A single lysine stood out among the aspartates of the loops that formed this binding site on a bacterial acyl carrier protein. Neighbouring helices added a mixture of charged and hydrophobic side chains. The binder was an antibody Fv, numbered here sequentially along each chain. Every structure and outcome below was predicted by computation, and none was checked by experiment.

Target: MNSDQFLVKLQECLMDDSKNFGPSTNLEDIDGWDSIGRLAVAVMINTELGISITAPQLRGCSIVNDIIELVKDKLEV

Starting Fv: VH: EVQLVQSGAEVKKPGSSVKVSCKASGYNSYIPSSHWVRQAPGQSLEWIGYIGPSFGRADYNQKFKNRATLTVDNPTNTAYMELSSLRSEDTAFYYCVNRLGPDDYWGQGTLVTVSS VL: DIQLTQSPSTLSASVGDRVTITCRASESLSKRGRNNFTWFQQKPGKAPKLLMYAVSILQSGVPSRFSGSGSGTEFTLTISSLQPDDFATYYCQQVRRMKTSFGQGTKVEVK

Predicted complex (target, then binder):
Amino acid sequence: MNSDQFLVKLQECLMDDSKNFGPSTNLEDIDGWDSIGRLAVAVMINTELGISITAPQLRGCSIVNDIIELVKDKLEV
Amino acid sequence: EVQLVQSGAEVKKPGSSVKVSCKASGYNSYIPSSHWVRQAPGQSLEWIGYIGPSFGRADYNQKFKNRATLTVDNPTNTAYMELSSLRSEDTAFYYCVNRLGPDDYWGQGTLVTVSS
Amino acid sequence: DIQLTQSPSTLSASVGDRVTITCRASESLSKRGRNNFTWFQQKPGKAPKLLMYAVSILQSGVPSRFSGSGSGTEFTLTISSLQPDDFATYYCQQVRRMKTSFGQGTKVEVK
């Protein structure tokens, strides 16, 4: 999957319908950026990319792009 | 271009169930969350619920929580809305809605008529 | 959950009139809430059509006579000079954590 496809999945995990969701989006501005949403993101990343991302790693992210950087090596160009 | 094609109109008796399908085409790889909205003739829009295709996460308007079931069949890109224990006030156009970036894609609507 | 109340419910107007429709939210919207605030246009027998999103951003193909504004609990849709194509019902919508709220609609009809 490429980064655009990953963003669609990520937005779904966060239960976000905003029309301006993108890499610069601040995670604190997303209502679904909570323990349940982070768990959904971790499960999605493991299922789709085969990577295990921890809750501390996700809590350390500030913008959407920080999550992309955690998995960049597994994304297609 | 994204297209949402819904199943045809249905006439149902009170107490029965209806299942409306919504087949999506034109997406690259992944279908975003599917919302279901209804509108009784001459009335306002009413949100029923949504379902996300990746995890089957669904949430419902409290009004429909006990009667509505939303599902997705990912291999066919088809979403389903089932409404049980039908009443005459459930007569409405039922729409599936997919959001993708700045765009909203609506199905053509399915008229469900509940009559005794 | 956020409830949306529109006013007026029905509006009679003539071509060329300035039309203003108000949508009031049951609580003040955050920045994320405003980003998920939209206006729809619906004509009889058709599905609603997205008009405007994020309070004030026009959907592609929507004429510039349409404008939106608002913050806190009060949001407005304005048509600067009503055209024959603009006689329709207008709905506001807000989405929070995928939960969707619609206003009850405002029907704009010929005088």

In the starting model, that lysine, target K19, formed a salt bridge with heavy D104, and target D17 formed one with heavy R99. Heavy CDR-H1 and CDR-H2 lay along the helix bearing target K9 and E12, while basic light-chain residues faced target D16, D29, D31 and D34. Each mutant was built on the current lead, initially this design, and compared with it.

Heavy Y30T, in CDR-H1, was predicted to be harmless. The tyrosine had rested against target Q5 and K9, whereas the smaller threonine touched V8, so one patch of packing apparently substituted for another. With nothing gained, the tyrosine was kept.

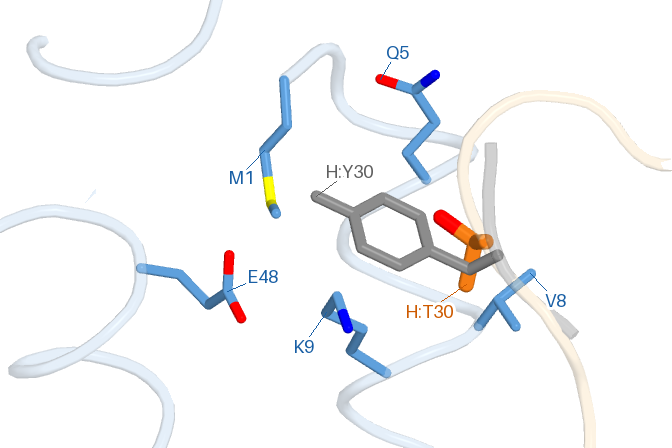
Heavy Y30T near target Q5, V8 and K9, with the old side chain gray, the new one orange and target residues blue. Here and below, any dashes link polar atoms that lie close in one sampled model; only those that persist from model to model count as bonds in the text.

Computed binding went down with heavy P102L, in CDR-H3. The proline had only grazed target K19, and the mutant could not be placed reliably. Proline restricts the backbone and may have helped shape the loop, but the contacts offered no explanation.

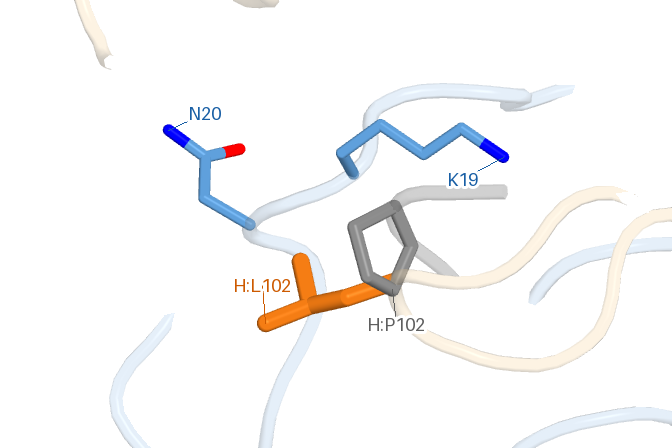
Heavy P102L beside target K19 and N20.

The combination of heavy S54W in CDR-H2 and light V95Y in CDR-L3 had a negative predicted effect. The serine had hydrogen-bonded to target K9 and E12, and the valine had packed against D17. The mutant's binding mode was uncertain. Either large ring might have crowded a space suited to a small residue.

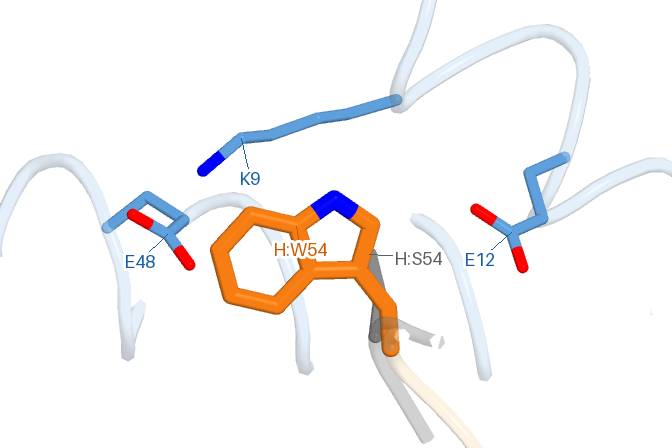
Heavy S54W with target K9, E12 and E48.

Heavy L100V and G101L in CDR-H3, together with light G33L in CDR-L1, were predicted to be helpful. None of the original residues had done more than brush the target. The Fv shifted, V100 packed against target K19, and the backbone of L101 hydrogen-bonded to the backbone at D17 and K19. Light L33 just reached target D31, and heavy D103 traded its backbone hydrogen bond to K19 for a salt bridge. A closer fit around the lysine was a plausible cause, though no single mutation could be credited. This mutant became the current lead.

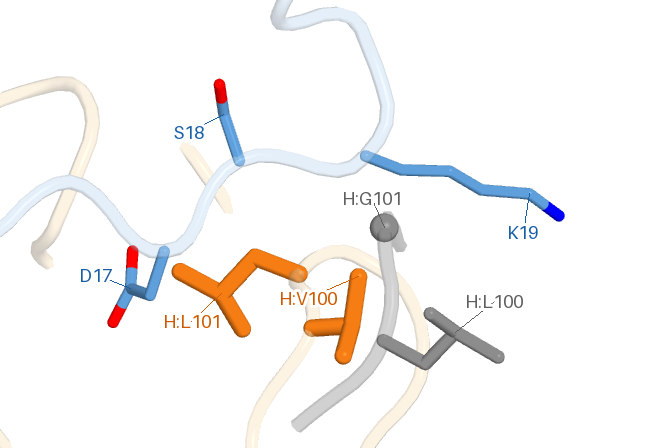
Heavy G101L and L100V near target D17, S18 and K19, with the old binder laid onto the new pose.

Heavy V100E with light V95N was predicted to be severely damaging. Heavy V100 had lain against target K19, light V95 had no lasting contact in this lead, and the mutant yielded no dependable complex. A glutamate might seem a natural partner for lysine, but target D17 was also nearby and could have repelled it. The asparagine's share was unknown.

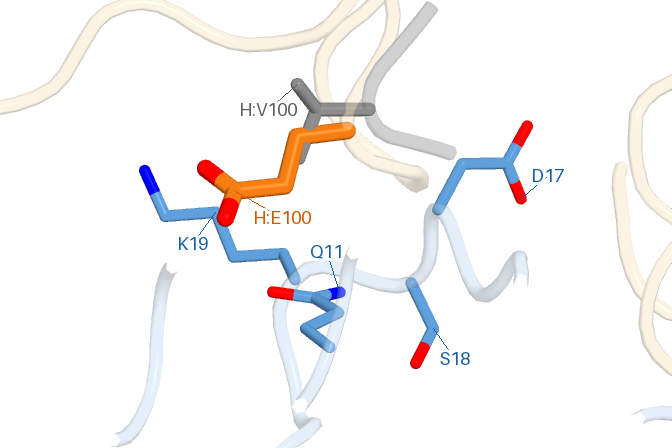
Heavy V100E among target Q11, D17, S18 and K19.

For heavy D103E in CDR-H3 with light R97Y in CDR-L3, the predicted effect was negative. The aspartate had paired with target K19, while the arginine had packed on M15, hydrogen-bonded to D31 and formed a salt bridge with D34. The new arrangement was unresolved. Glutamate preserved a charge that tyrosine did not, making the arginine's loss the likelier, though unproven, cause.

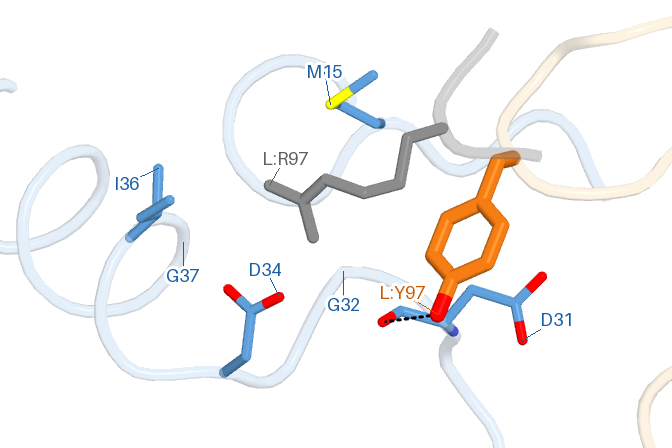
Light R97Y near target M15, D31 and D34.

Heavy G52S, in CDR-H2, was predicted to be highly advantageous. Glycine had scarcely reached target E12, but serine packed against it and supplied a hydrogen bond. Heavy Y30 now also hydrogen-bonded to E12 and packed against it and K9, while heavy P53 and S54 let go of E12. One added hydroxyl thus seemed to reorganize the donors around the carboxylate into a better arrangement. The mutant took over as the current lead.

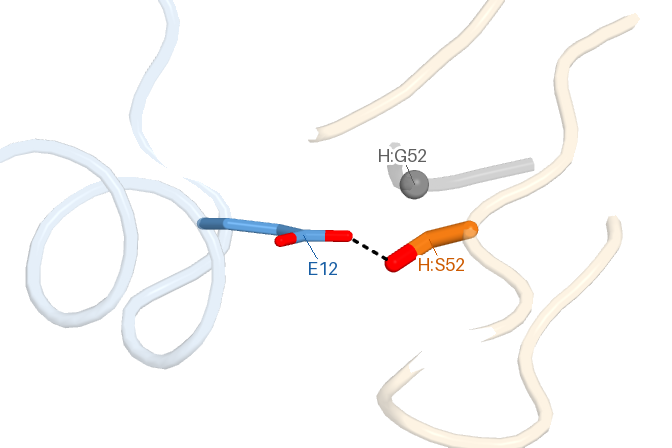
Heavy G52S next to target E12.

Computed binding went up with heavy R99K in CDR-H3 and light R32K in CDR-L1. Heavy K99 retained the salt bridge to target D17, and still lay near the like charge of K19. Light K32 kept the packing on target D29, I30 and D31 but lost a hydrogen bond to the E28 backbone. Nearby, light N36 gained contact with D17 and light M98 with D16. The slimmer lysines may have let the loops settle closer without sacrificing charge. Both were carried into the current lead.

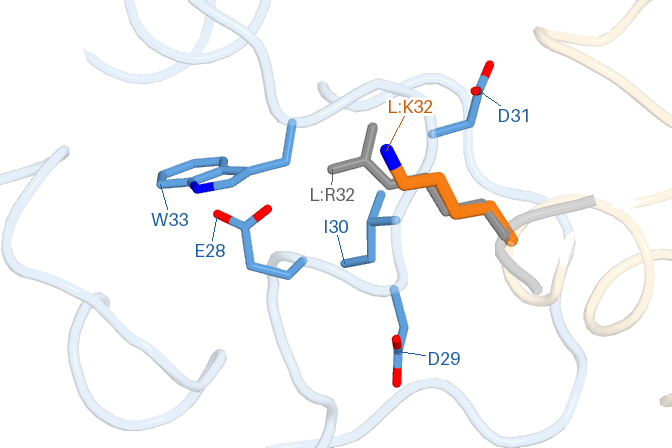
Light R32K alongside target E28, D29, I30 and D31.

Light K32Y was predicted to be very harmful. Tyrosine touched the same target residues, D29, I30 and D31, but offered no positive charge to this acidic stretch, which both arginine and lysine had done. Farther away, heavy F55 lost its packing on target K9 and M44. Occupying the same surface was apparently no substitute for complementing its charge.

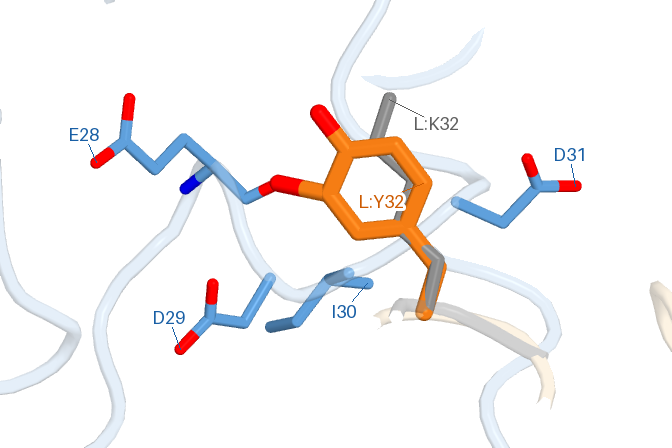
Light K32Y against target D29, I30 and D31.

Heavy S54Q with heavy P102D sent computed binding sharply down. Where serine had only skimmed target K9, glutamine hydrogen-bonded to E12, yet heavy Y30, P32 and F55 lost packing on E12, V8 and K9, respectively. The aspartate, like the proline, hardly engaged K19. The new bond may have come at the expense of the fit along the helix, although each position had also been altered in an earlier unfavorable mutant.

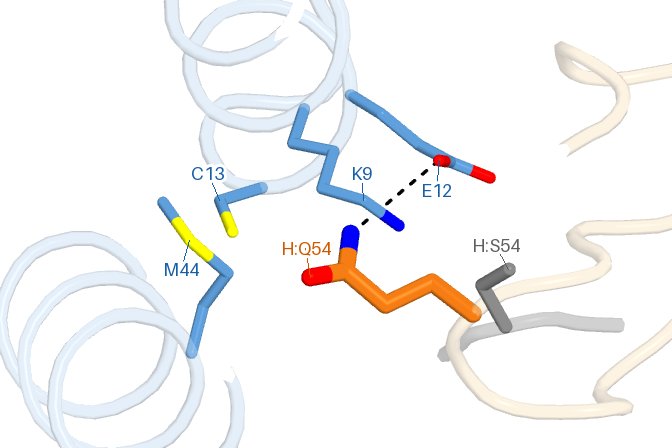
Heavy S54Q with target K9, E12, C13 and M44.

The predicted effect of heavy Y27E, in CDR-H1, was strongly negative. Neither residue made a lasting contact with the target, but heavy Y30 lost packing on target E12, F55 lost K9, and R57 lost its hydrogen bond to the E12 backbone. The ring may have supported the loop from within, or the added charge may have been unwelcome near an acidic protein.

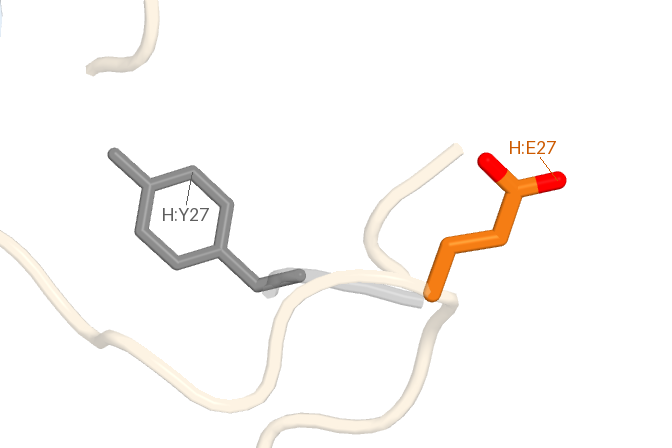
Heavy Y27E, with the old binder laid onto the new pose and no target residue close enough to draw.

Heavy Y30W and D103P, combined with light Y53F in the framework, were predicted to be very damaging. Tryptophan kept the contact with target V8 but gave up K9 and E12, including the hydrogen bond. Proline lost the aspartate's by now marginal contact with K19, and heavy L101 also came off that lysine. Phenylalanine packed on K19 and N20 as tyrosine had. The damage could not be assigned to any one mutation.

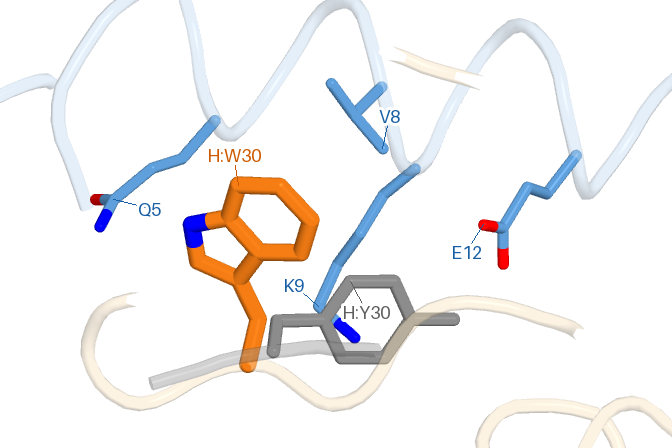
Heavy Y30W beside target Q5, V8, K9 and E12.

Computed binding fell steeply with heavy F55Y in CDR-H2 and light Y53R. The phenylalanine had nestled among target K9, E12, C13 and M44, and the tyrosine had covered K19 and N20. No trustworthy model of the complex emerged. A hydroxyl might have suited the partly hydrophobic pocket poorly, and arginine might have been repelled by K19.

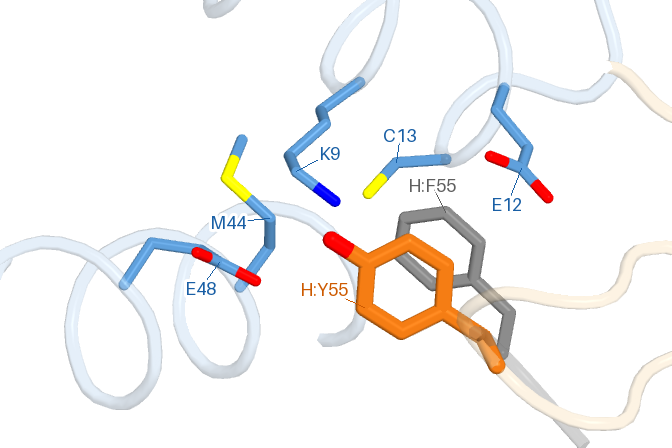
Heavy F55Y among target K9, E12, C13 and M44.

Heavy Y27Q with light R97F was predicted to be highly harmful. Glutamine, like the tyrosine, stayed clear of the target. Phenylalanine preserved packing on target M15 and D31 and added G32, but could not reproduce the arginine's salt bridges to D31 and D34 or its bond to the D31 backbone. A new salt bridge from light K32 to D31 did not rescue the mutant. Both the lost charge and the lost ring at heavy 27 may have contributed.

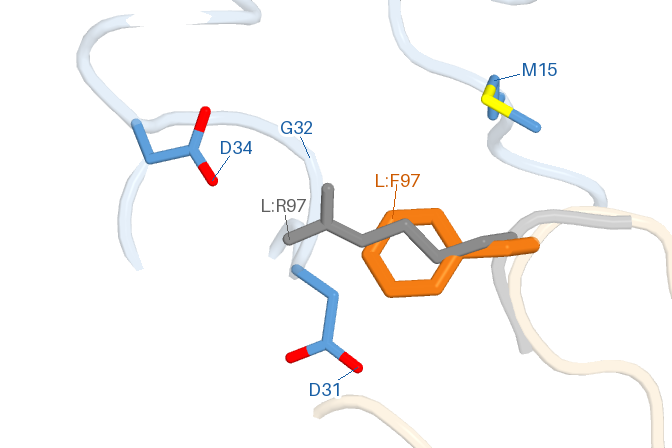
Light R97F near target M15, D31, G32 and D34.

Light Y53N, V95D and R97V together had a large negative predicted effect. The original residues had contacted target K19 and N20, D17, and the M15, D31 and D34 patch, respectively. The mutant's placement was too uncertain to interpret. Chemically, it removed a cation from one acidic patch and put an anion beside another, and either could have been costly.

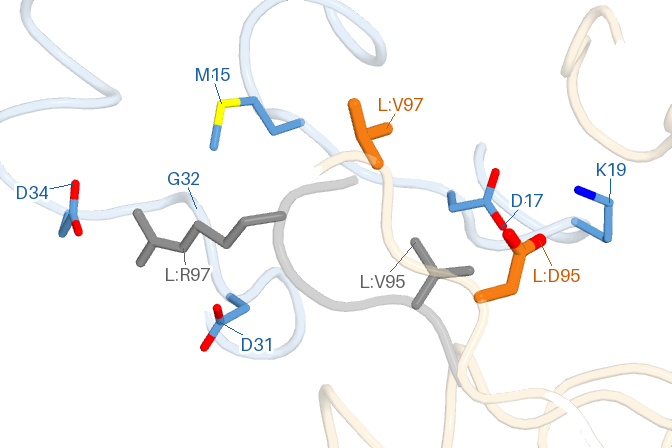
Light R97V and V95D near target D17, D31 and D34, with the mutant laid onto the earlier design's pose.

Heavy F55H was predicted to be severely damaging. Histidine only grazed target E12, abandoning the phenylalanine's packing on K9, C13 and M44, and heavy R57 lost its hydrogen bonds to the E12 and C13 backbone. New bonds from heavy S33 and S54 to E12 did not compensate. As the tyrosine mutant had hinted, this pocket seemed to prefer a nonpolar ring.

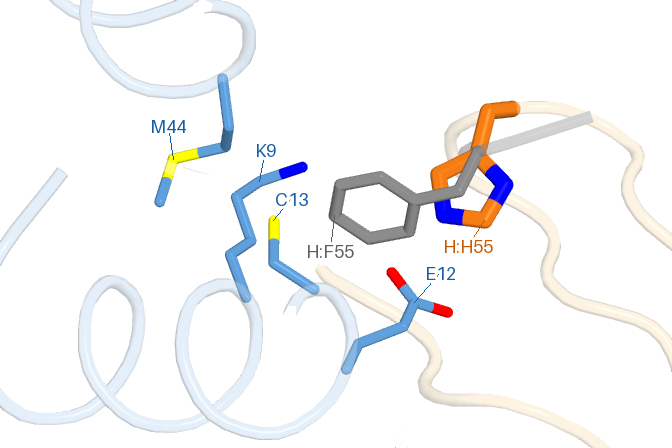
Heavy F55H with target K9, E12, C13 and M44.

Heavy Y27F, Y30W and L101P were predicted to be tolerated, with no real change in computed binding. Phenylalanine made no steady target contact but preserved a ring at heavy 27. Tryptophan packed on target Q5 and V8 without bonding to E12, and proline kept K19 while exchanging F21 for Q11. Y30W was therefore not damaging in every setting, so its partners may have mattered in the earlier triple mutant. The current lead was retained.

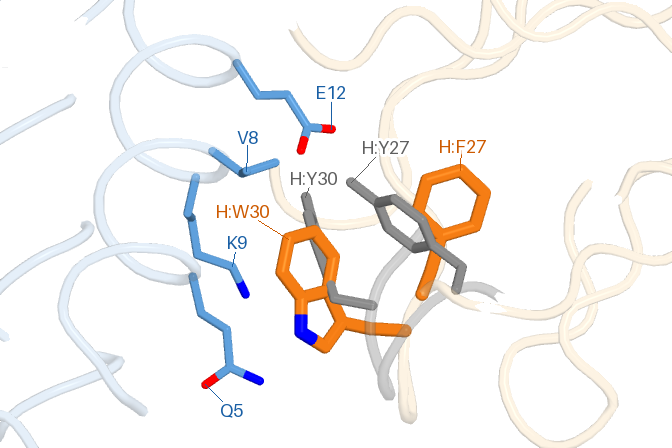
Heavy Y30W and Y27F near target Q5, V8, K9 and E12.

The best design overall carried heavy G52S, R99K, L100V and G101L with light R32K and G33L. It was predicted to bind far better than the starting Fv, through a confidently modelled interface.

Final Fv: VH: EVQLVQSGAEVKKPGSSVKVSCKASGYNSYIPSSHWVRQAPGQSLEWIGYISPSFGRADYNQKFKNRATLTVDNPTNTAYMELSSLRSEDTAFYYCVNKVLPDDYWGQGTLVTVSS VL: DIQLTQSPSTLSASVGDRVTITCRASESLSKKLRNNFTWFQQKPGKAPKLLMYAVSILQSGVPSRFSGSGSGTEFTLTISSLQPDDFATYYCQQVRRMKTSFGQGTKVEVK

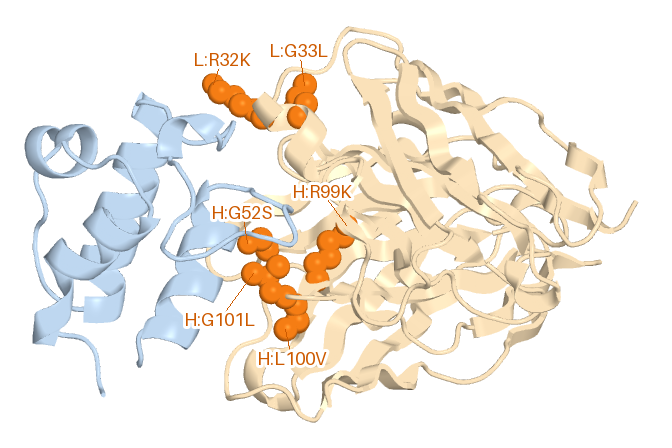
The final complex, with the target pale blue, the binder pale orange and side chains that differ from the start as orange spheres.

On the target's helical face, the predictions favored a small hydrogen-bond donor at heavy 52 for target E12, and a nonpolar ring at heavy 55 against C13 and M44, with heavy R57 holding the adjacent backbone. Heavy 30 was more forgiving. Around target K19, they favored packing from heavy L101 and light Y53, with a salt bridge from heavy D104. The acidic loops were best met by cations: heavy K99 for target D17, and light K31, K32, R96 and R97 for D29, D31 and D34.

The predictions disfavored a neutral ring at light 32, histidine at heavy 55, and glutamate in place of the ring at heavy 27, even though that ring made no steady target contact. Replacing heavy P102 was also unfavorable. On the weaker evidence of combined mutants, they argued against removing light R97, enlarging heavy S54, or placing acids near target D17.